# Changing a nanobody against HypA

The target is the hydrogenase maturation factor HypA from Betaproteobacteria.

Target sequence: MHEMSLAEGVRSIVEDTARNHGASRVEAVVLEIGDLAAVEVESLRFCLDVVLKDSVADGATVSIERVPGTGWCLRCAETVAIAQRYDACPRCGGYQVQPTGGTEMRVKEMALASGEPTPEKES

Starting nanobody, numbered sequentially rather than by an antibody scheme: QVQLVESGGGLVQVGGSLRLSCVVSGSADSIFLIGWYRQAPGKRREMVADIFFFFMTVYAGSVKGRFTISRDNAKKTSYLQMNNVKPEDTGVYYCRLQVYGTYWGQGTQVTVSS

Computed backbone of the complex, before any changes:
């Protein structure tokens, strides 16, 4: 499943980042998912619930931020809204539209659990 | 040779805002991770926020939603926007750079007054 593979990638990034900061627990993760990324958000959320279980982010708040689809229309010489890759320009009906935004699939932000000092041992 | 210069610290009222800056100079052309740590009197230095060169951010839970880290790669500068500050935010704020090793600034004092 496409969304399961994305969820596994998210877990890998989250665990690597937590380890890099010496944190044992992550309390929040924010994802940025573009409207043109061909991702079913509810399916991704389900996969994340499964994949993050027993990880440093188990029980973390997971937020998904959407980015609107945009493209540059060559005929109109302007940016237009598009709902899918390869959509026609809504203004002129032409297909010479190059995506300029809305293809994101990434971890945007994490919050680490507070209250415990980071173990910073010398040597 | 790498140098880090913090600025923007000072006195701020509870609930107020303050913006810290950290300018990186010298031979650090590829800054992987830059961020902010703080140390209150009698406490250990703690992470506040970090930002990667690809702009992913990491926050201590105690500052999430109140502080925002950003970076300007062209200016080799990181910013910490501190909003809705609390007395427990008082401390010396250090800029931290990670390239091949760890580099620290000398720190800038932030004092939150009621």
């Amino acid at each position: 499943m496409h969304e399961m593979s994305l969820a596994e990638g998210v877990r890998s990034i989250v665990e690597d980042t937590a380890r890099n900061h010496g944190a044992s627990r992550v309390e929040a993760v924010v994802l940025e998912i573009g409207d043109l990324a061909a991702v079913e958000v509810e399916s991704l959320r389900f996969c994340l619930d499964v994949v993050l279980k027993d990880s440093v982010a188990d029980g973390a708040t997971v937020s998904i931020e959407r980015v609107p689809g945009t493209g540059w229309c060559l005929r109109c010489a302007e940016t237009v809204a598009i709902a899918q890759r390869y959509d026609a320009c809504p203004r002129c009906g032409g297909y010479q539209v190059q995506p300029t935004g809305g293809t994101e699939m990434r971890v945007k932000e994490m919050a680490l659990a507070s209250g415990e000092p980071t173990p910073e041992k010398e040597s | 040779q790498v140098q880090l210069v913090e600025s923007g610290g000072g006195l701020v009222q509870v609930g107020g805002s303050l913006r810290l800056s950290c300018v990186v100079s010298g031979s650090a052309d590829s800054i992987f991770l830059i961020g902010w740590y703080r140390q209150a009197p009698g406490k250990r230095r703690e992470m506040v926020a970090d930002i990667f060169f690809f702009f992913m951010t990491v926050y201590a839970g105690s500052v999430k939603g109140r502080f925002t880290i950003s970076r300007d790669n062209a200016k080799k500068t990181s910013y910490l926007q501190m909003n809705n500050v609390k007395p427990e935010d008082t401390g010396v704020y250090y800029c931290r750079l990670q390239v091949y090793g760890t580099y620290w600034g000398q720190g800038t004092q932030v004092t939150v007054s009621s």

Nothing here is measured in the lab: every structure and outcome is a computed prediction.

## Candidate 1

On the matter of asparagine in place of Phe53 and leucine in place of Met56, both in the binder's CDR2 loop, predicted binding improves. Position 53 has no steady contact either way. Leu56 keeps methionine's contacts with target Thr17 and Val107, gives up Ile13, and adds Lys108, Glu109 and Met110. It may fit better between the target's helix and strand, though neither change is tested alone. This becomes the working design.

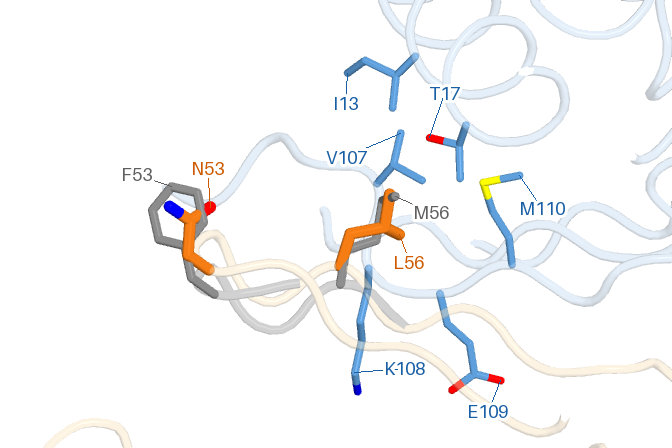
Leucine in place of Met56 and asparagine in place of Phe53, with old side chains gray, new ones orange, and target residues including Thr17, Val107 and Met110 blue. The close-ups each come from a single predicted structure, whose polar contacts are dashed; a bond that most other predictions lack is treated as absent in the text.

## Candidate 2

With arginine in place of Leu56 and asparagine in place of Val58, predicted binding strength seems far lower than for the working design. No reliable complex emerges. CDR2's Val58 normally rests against target His21 and Leu112, so both changes put polar groups where hydrocarbon sat, a plausible cost.

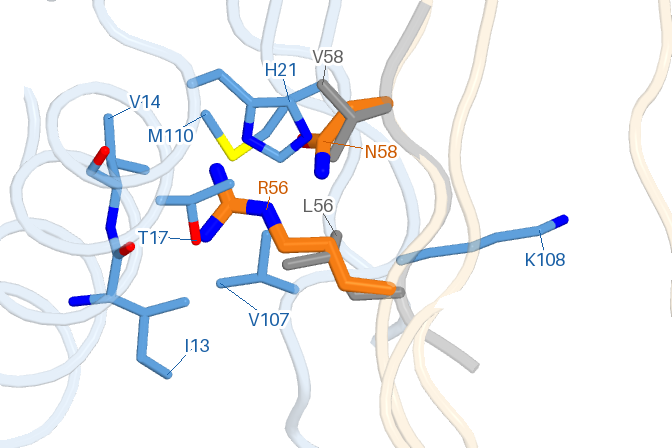
Arg56 and Asn58 overlaid on the earlier pose, near target Thr17, His21 and Met110.

## Candidate 3

With leucine in place of Asp50, aspartate in place of Leu56 and leucine in place of Tyr59, the binder is predicted to hold the target much less firmly. Its placement is uncertain. Leucine cannot make Asp50's hydrogen bond to target His21, and burying a charge at 56 is probably costly.

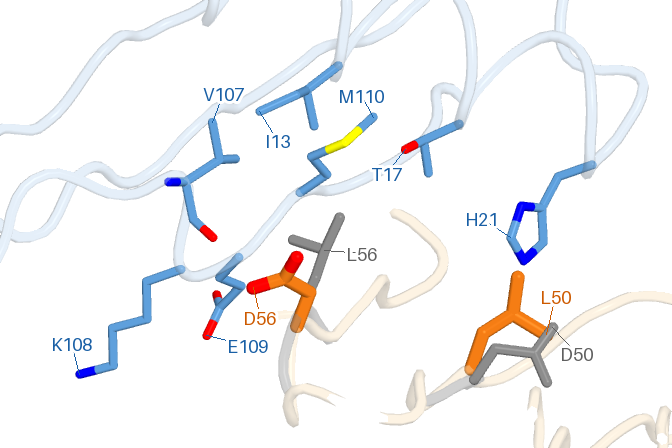
Asp56 and Leu50 overlaid on the earlier pose, near target Thr17, His21 and Val107.

## Candidate 4

The variant with tyrosine in place of Phe52, valine in place of Leu56, tyrosine in place of Thr57 and alanine in place of Tyr59 is set against the working design, and its predicted binding is far inferior. The model cannot place it reliably. In the working design, the backbone at 57 and 59 hydrogen-bonds to target Lys108, Met110 and Leu112, pairing like strands in a sheet. Altering several side chains here may unsettle that pairing.

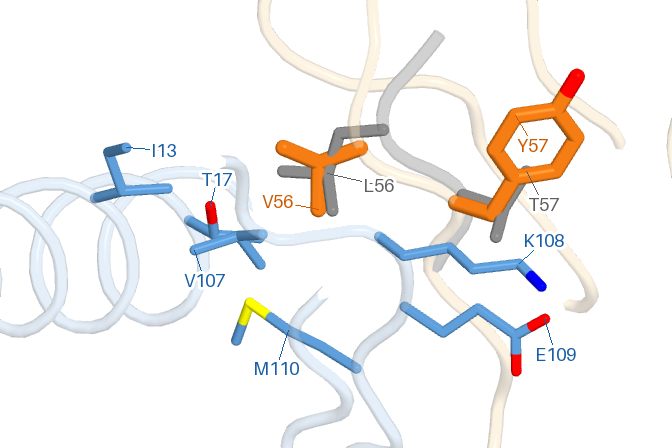
Val56 and Tyr57 with target residues including Lys108, Glu109 and Met110.

## Candidate 5

Phenylalanine in place of Leu33, proline in place of Asp50 and isoleucine in place of Leu56 sharply weaken predicted binding. No dependable pose results. CDR1's Leu33 only grazes target Asn20 and His21. Proline forfeits Asp50's hydrogen bond, while isoleucine branches nearer the backbone than leucine and may fit differently.

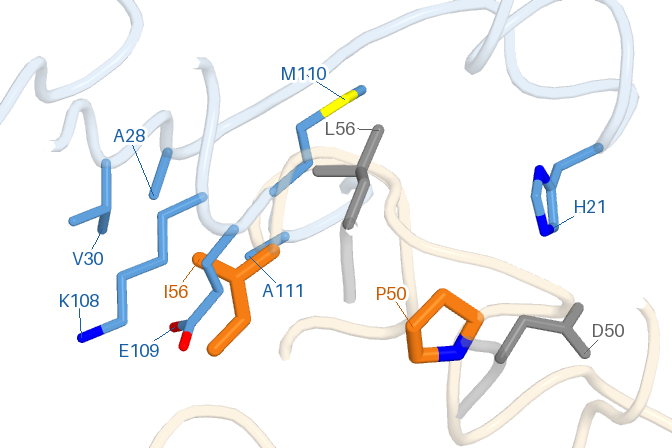
Ile56 and Pro50 overlaid on the earlier pose, with target His21, Lys108 and Met110.

## Candidate 6

On the matter of glutamine in place of Asp50, serine in place of Phe52, tyrosine in place of Leu56 and isoleucine in place of Thr57, predicted binding suffers greatly. The complex is too uncertain to read. Serine removes the ring lying against target Thr17 and His21, and isoleucine lacks Thr57's hydroxyl, but blame cannot be apportioned.

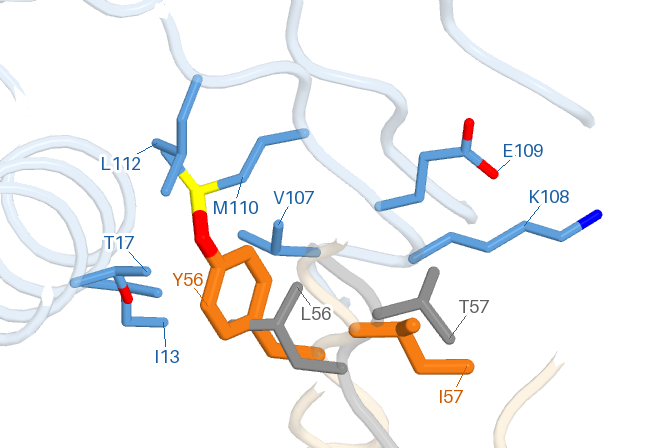
Tyr56 and Ile57 with target residues including Thr17, Lys108 and Met110.

## Candidate 7

With tyrosine in place of Leu33 and of Thr57, leucine in place of Val58 and isoleucine in place of Tyr59, predicted binding strength seems far lower. The backbone pairing survives, but Thr57's extra hydrogen bond to the backbone of target Lys108 disappears. Leu58 trades target Leu112 for Thr17 and Met110, while the binder's Met47 and Asp50 stop nestling against target His21. The larger side chain may crowd this spot.

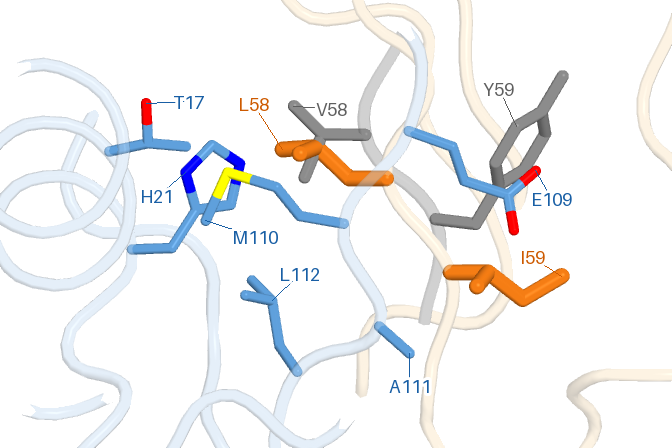
Ile59 and Leu58 with target residues including His21, Met110 and Leu112.

## Candidate 8

With histidine in place of Phe52, phenylalanine in place of Leu56 and arginine in place of Gln98, the binder's predicted hold is much looser. His52 hydrogen-bonds to target His21 but leaves Thr17, and Phe56 adds target Ile13 to leucine's contacts. CDR3's Arg98 has no steady partner. Val58 loses target His21 and Thr57 its extra hydrogen bond, yet the contacts hardly explain so large a drop.

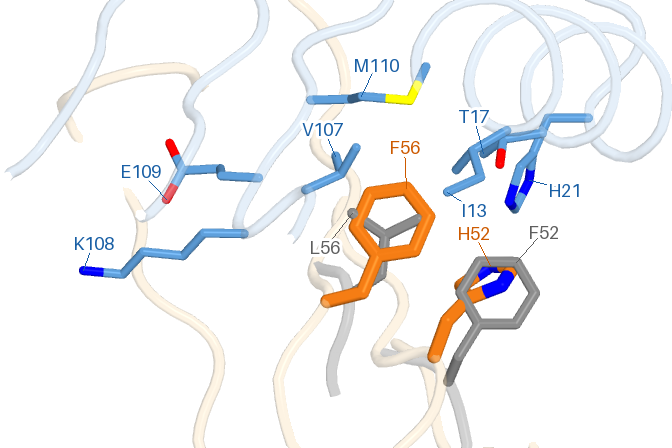
Phe56 and His52 with target residues including Ile13, Thr17 and His21.

## Candidate 9

The variant with histidine in place of Val58 and tryptophan in place of Tyr59 proves far inferior to the working design in predicted binding. No trustworthy arrangement appears. Both side chains grow, possibly obstructing the close approach to target Met110 and Leu112 that backbone pairing requires.

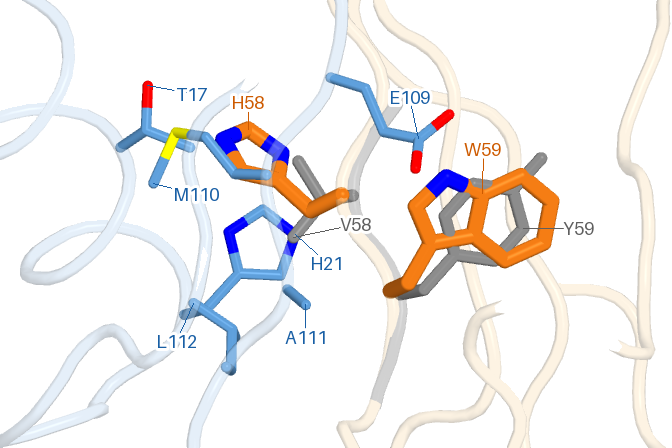
His58 and Trp59 overlaid on the earlier pose, near target His21, Glu109 and Leu112.

## Candidate 10

Glutamate in place of Phe32 and alanine in place of Tyr59 weaken predicted binding. Ala59 keeps the backbone hydrogen bonds but loses the ring's contact with target Glu109, and CDR1's Glu32 loses a light touch on target Asn20. Thr57's extra hydrogen bond also goes. The tyrosine ring may contribute something beyond the backbone pairing.

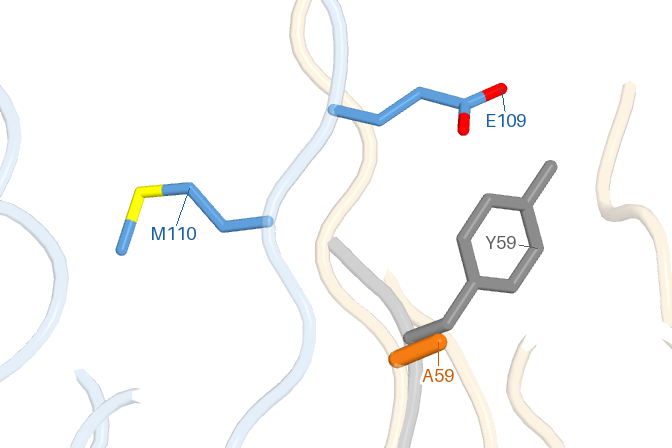
Ala59 with target Glu109 and Met110.

## Candidate 11

On the matter of methionine in place of Leu33 and serine in place of Leu56, predicted binding suffers badly, and the binder has no settled position. Since 33 is peripheral, the likelier cause is small, polar serine leaving the space by target Val107 and Met110 unfilled.

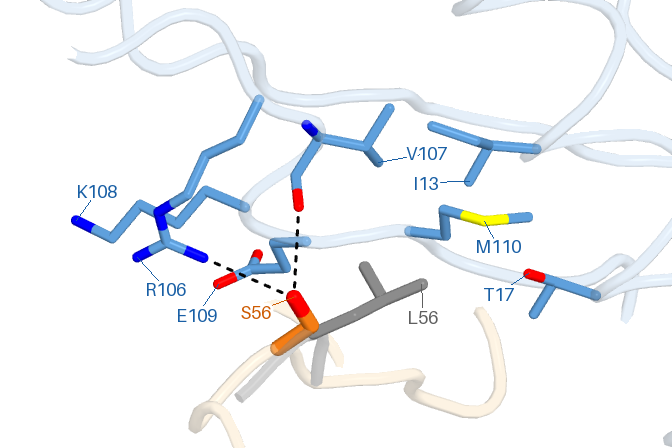
Ser56 with target residues including Thr17, Val107 and Met110.

## Candidate 12

With valine in place of the binder's Ala28, serine in place of Leu33 and aspartate in place of Tyr100, predicted binding strength seems higher. None of the new CDR1 or CDR3 residues steadily touches the target. Phe52 gains target Asn20, while Asp50 loses its close fit against target His21 and Thr57 its extra hydrogen bond. These shifts do not explain the gain. This is the new working design.

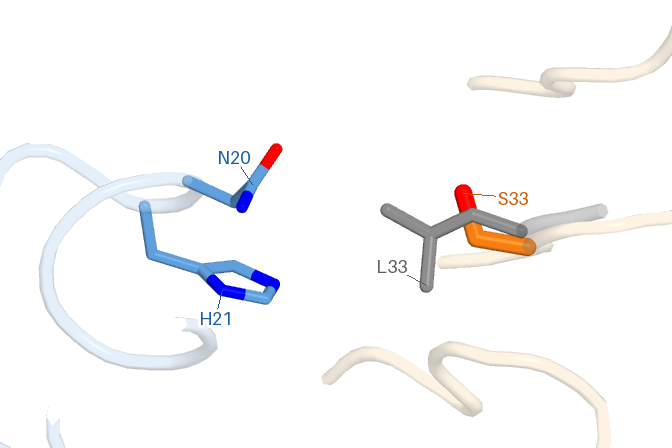
Ser33 with target Asn20 and His21.

## Candidate 13

With asparagine in place of both Leu56 and Val58, and methionine in place of Tyr59, the binder is expected to grip far less firmly. The model finds no convincing complex. Amides are probably poor substitutes for hydrocarbon against target Val107, Met110 and Leu112.

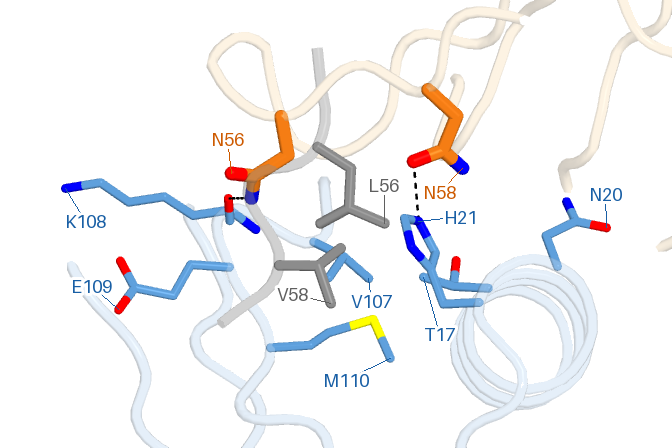
Asn56 and Asn58 with target residues including Thr17, His21 and Met110.

## Candidate 14

The variant with phenylalanine in place of Asp50, tyrosine in place of Phe52 and phenylalanine in place of Leu56 is about indistinguishable from the working design in predicted binding. Phe50 leans on target His21 without aspartate's hydrogen bond, but Tyr52 and framework Tyr37 now hydrogen-bond to that histidine, perhaps compensating. Tyr52 also bonds to target Asn20, and Phe56 again reaches Ile13. Phenylalanine at 56 is therefore tolerable in some company. The working design stays.

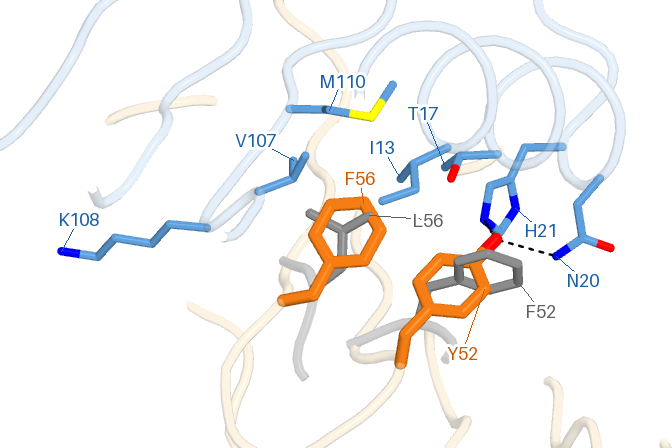
Phe56 and Tyr52 with target residues including Ile13, Asn20 and His21.

## Candidate 15

Glutamate in place of Asp50, alanine in place of Val58 and glutamine in place of Tyr59 greatly weaken predicted binding, leaving no credible pose. Glutamate may overshoot target His21, alanine may leave a gap beside Leu112, and glutamine offers Glu109 no ring.

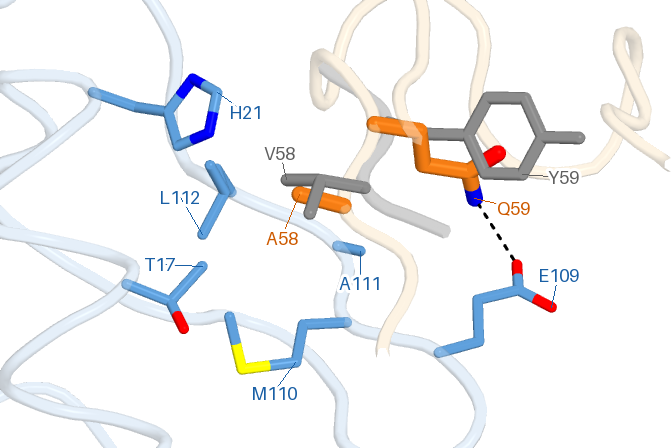
Gln59 and Ala58 with target residues including His21, Glu109 and Leu112.

## Candidate 16

On the matter of glycine in place of Ser30, leucine in place of Phe52, glycine in place of Phe55 and alanine in place of Val99, predicted binding improves. Positions 30 and 99 remain without steady contact. Leu52 only brushes target Thr17 and His21, and Gly55 skims Arg106 and Lys108. Thr57 regains its extra hydrogen bond, and framework Lys64 meets target Ala28. Less bulk in CDR2 may let the paired strand settle. This becomes the working design.

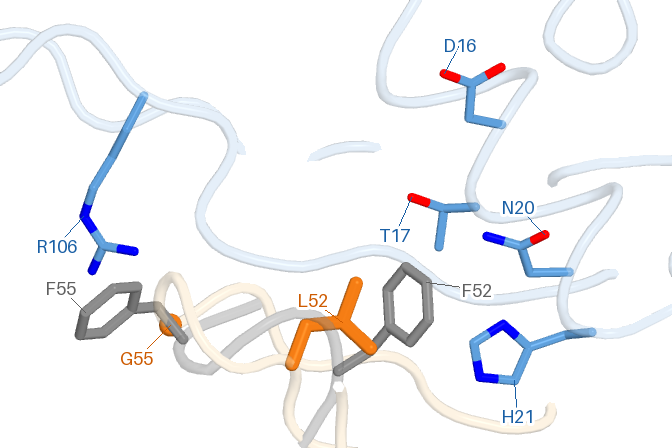
Leu52 and Gly55 with target residues including Thr17, His21 and Arg106.

## Candidate 17

With tyrosine in place of Phe32 and lysine in place of Val58, predicted binding strength seems far lower, and the pose is unreliable. Position 32 gains only a hydroxyl at the periphery, so a long, charged side chain beside target Leu112 is the likelier problem.

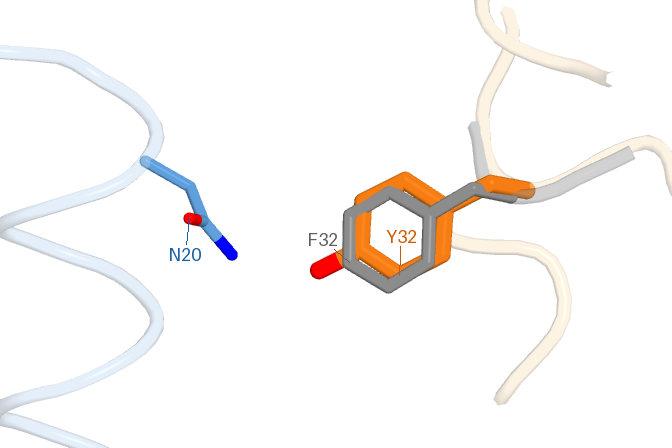
Tyr32 overlaid on the earlier pose, near target Asn20.

## Candidate 18

With lysine in place of Phe32, serine in place of Phe54, arginine in place of Thr57 and aspartate in place of Gln98, the binder is predicted to hold about as firmly. The phenylalanines' faint contacts with target Asn20, Ile13 and Arg106 vanish, and 98 stays out of contact. Arg57 keeps the backbone pairing without threonine's extra bond, suggesting that bond is dispensable. The working design stays.

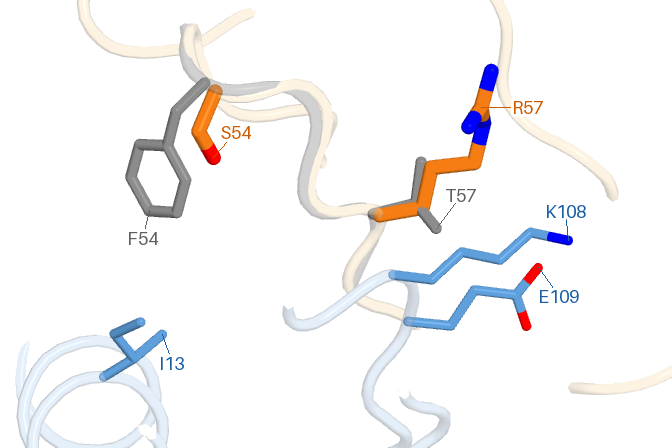
Arg57 and Ser54 with target Ile13, Lys108 and Glu109.

## What HypA wants from a binder

The best design overall is candidate 16, which also carries the changes from candidates 1 and 12. Its modelled interface is confident, and its predicted binding is far better than the starting nanobody's.

Final sequence: QVQLVESGGGLVQVGGSLRLSCVVSGSVDGIFSIGWYRQAPGKRREMVADILNFGLTVYAGSVKGRFTISRDNAKKTSYLQMNNVKPEDTGVYYCRLQADGTYWGQGTQVTVSS

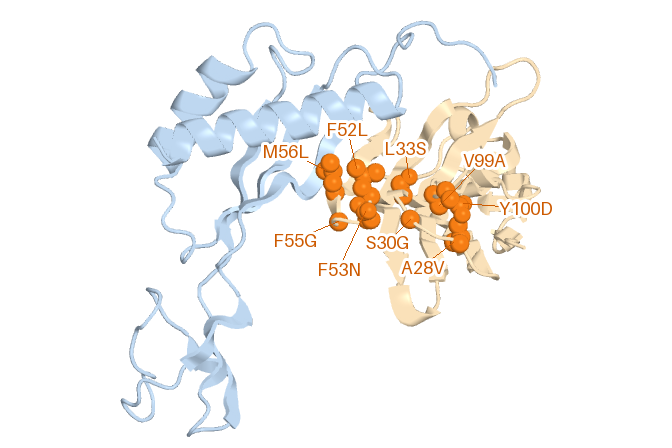
The final complex, with the target pale blue, the binder pale orange and side chains differing from the start as orange spheres.

The predictions favor a binder that pairs its backbone with the target's Lys108 to Leu112 strand through positions 57, 59 and 61. Framework Lys64 adds a salt bridge to target Glu109 and Met47 covers His21 and Leu112, though neither is varied here.

Along this stretch, they favor leucine at 56, with phenylalanine sometimes tolerated, compact valine at 58, and tyrosine at 59 against target Glu109. Position 57 accepts threonine or arginine. Target His21 appears to want a hydrogen-bond partner, supplied by Asp50 or by nearby tyrosines. Smaller side chains at 33, 52 and 55 accompany predicted gains, so a broad aromatic rim seems unnecessary.

The predictions argue against polar or charged residues at 56 and 58, and against resizing 58 or replacing Tyr59. Every candidate changes several residues at once, so these preferences are inferred from patterns rather than isolated effects.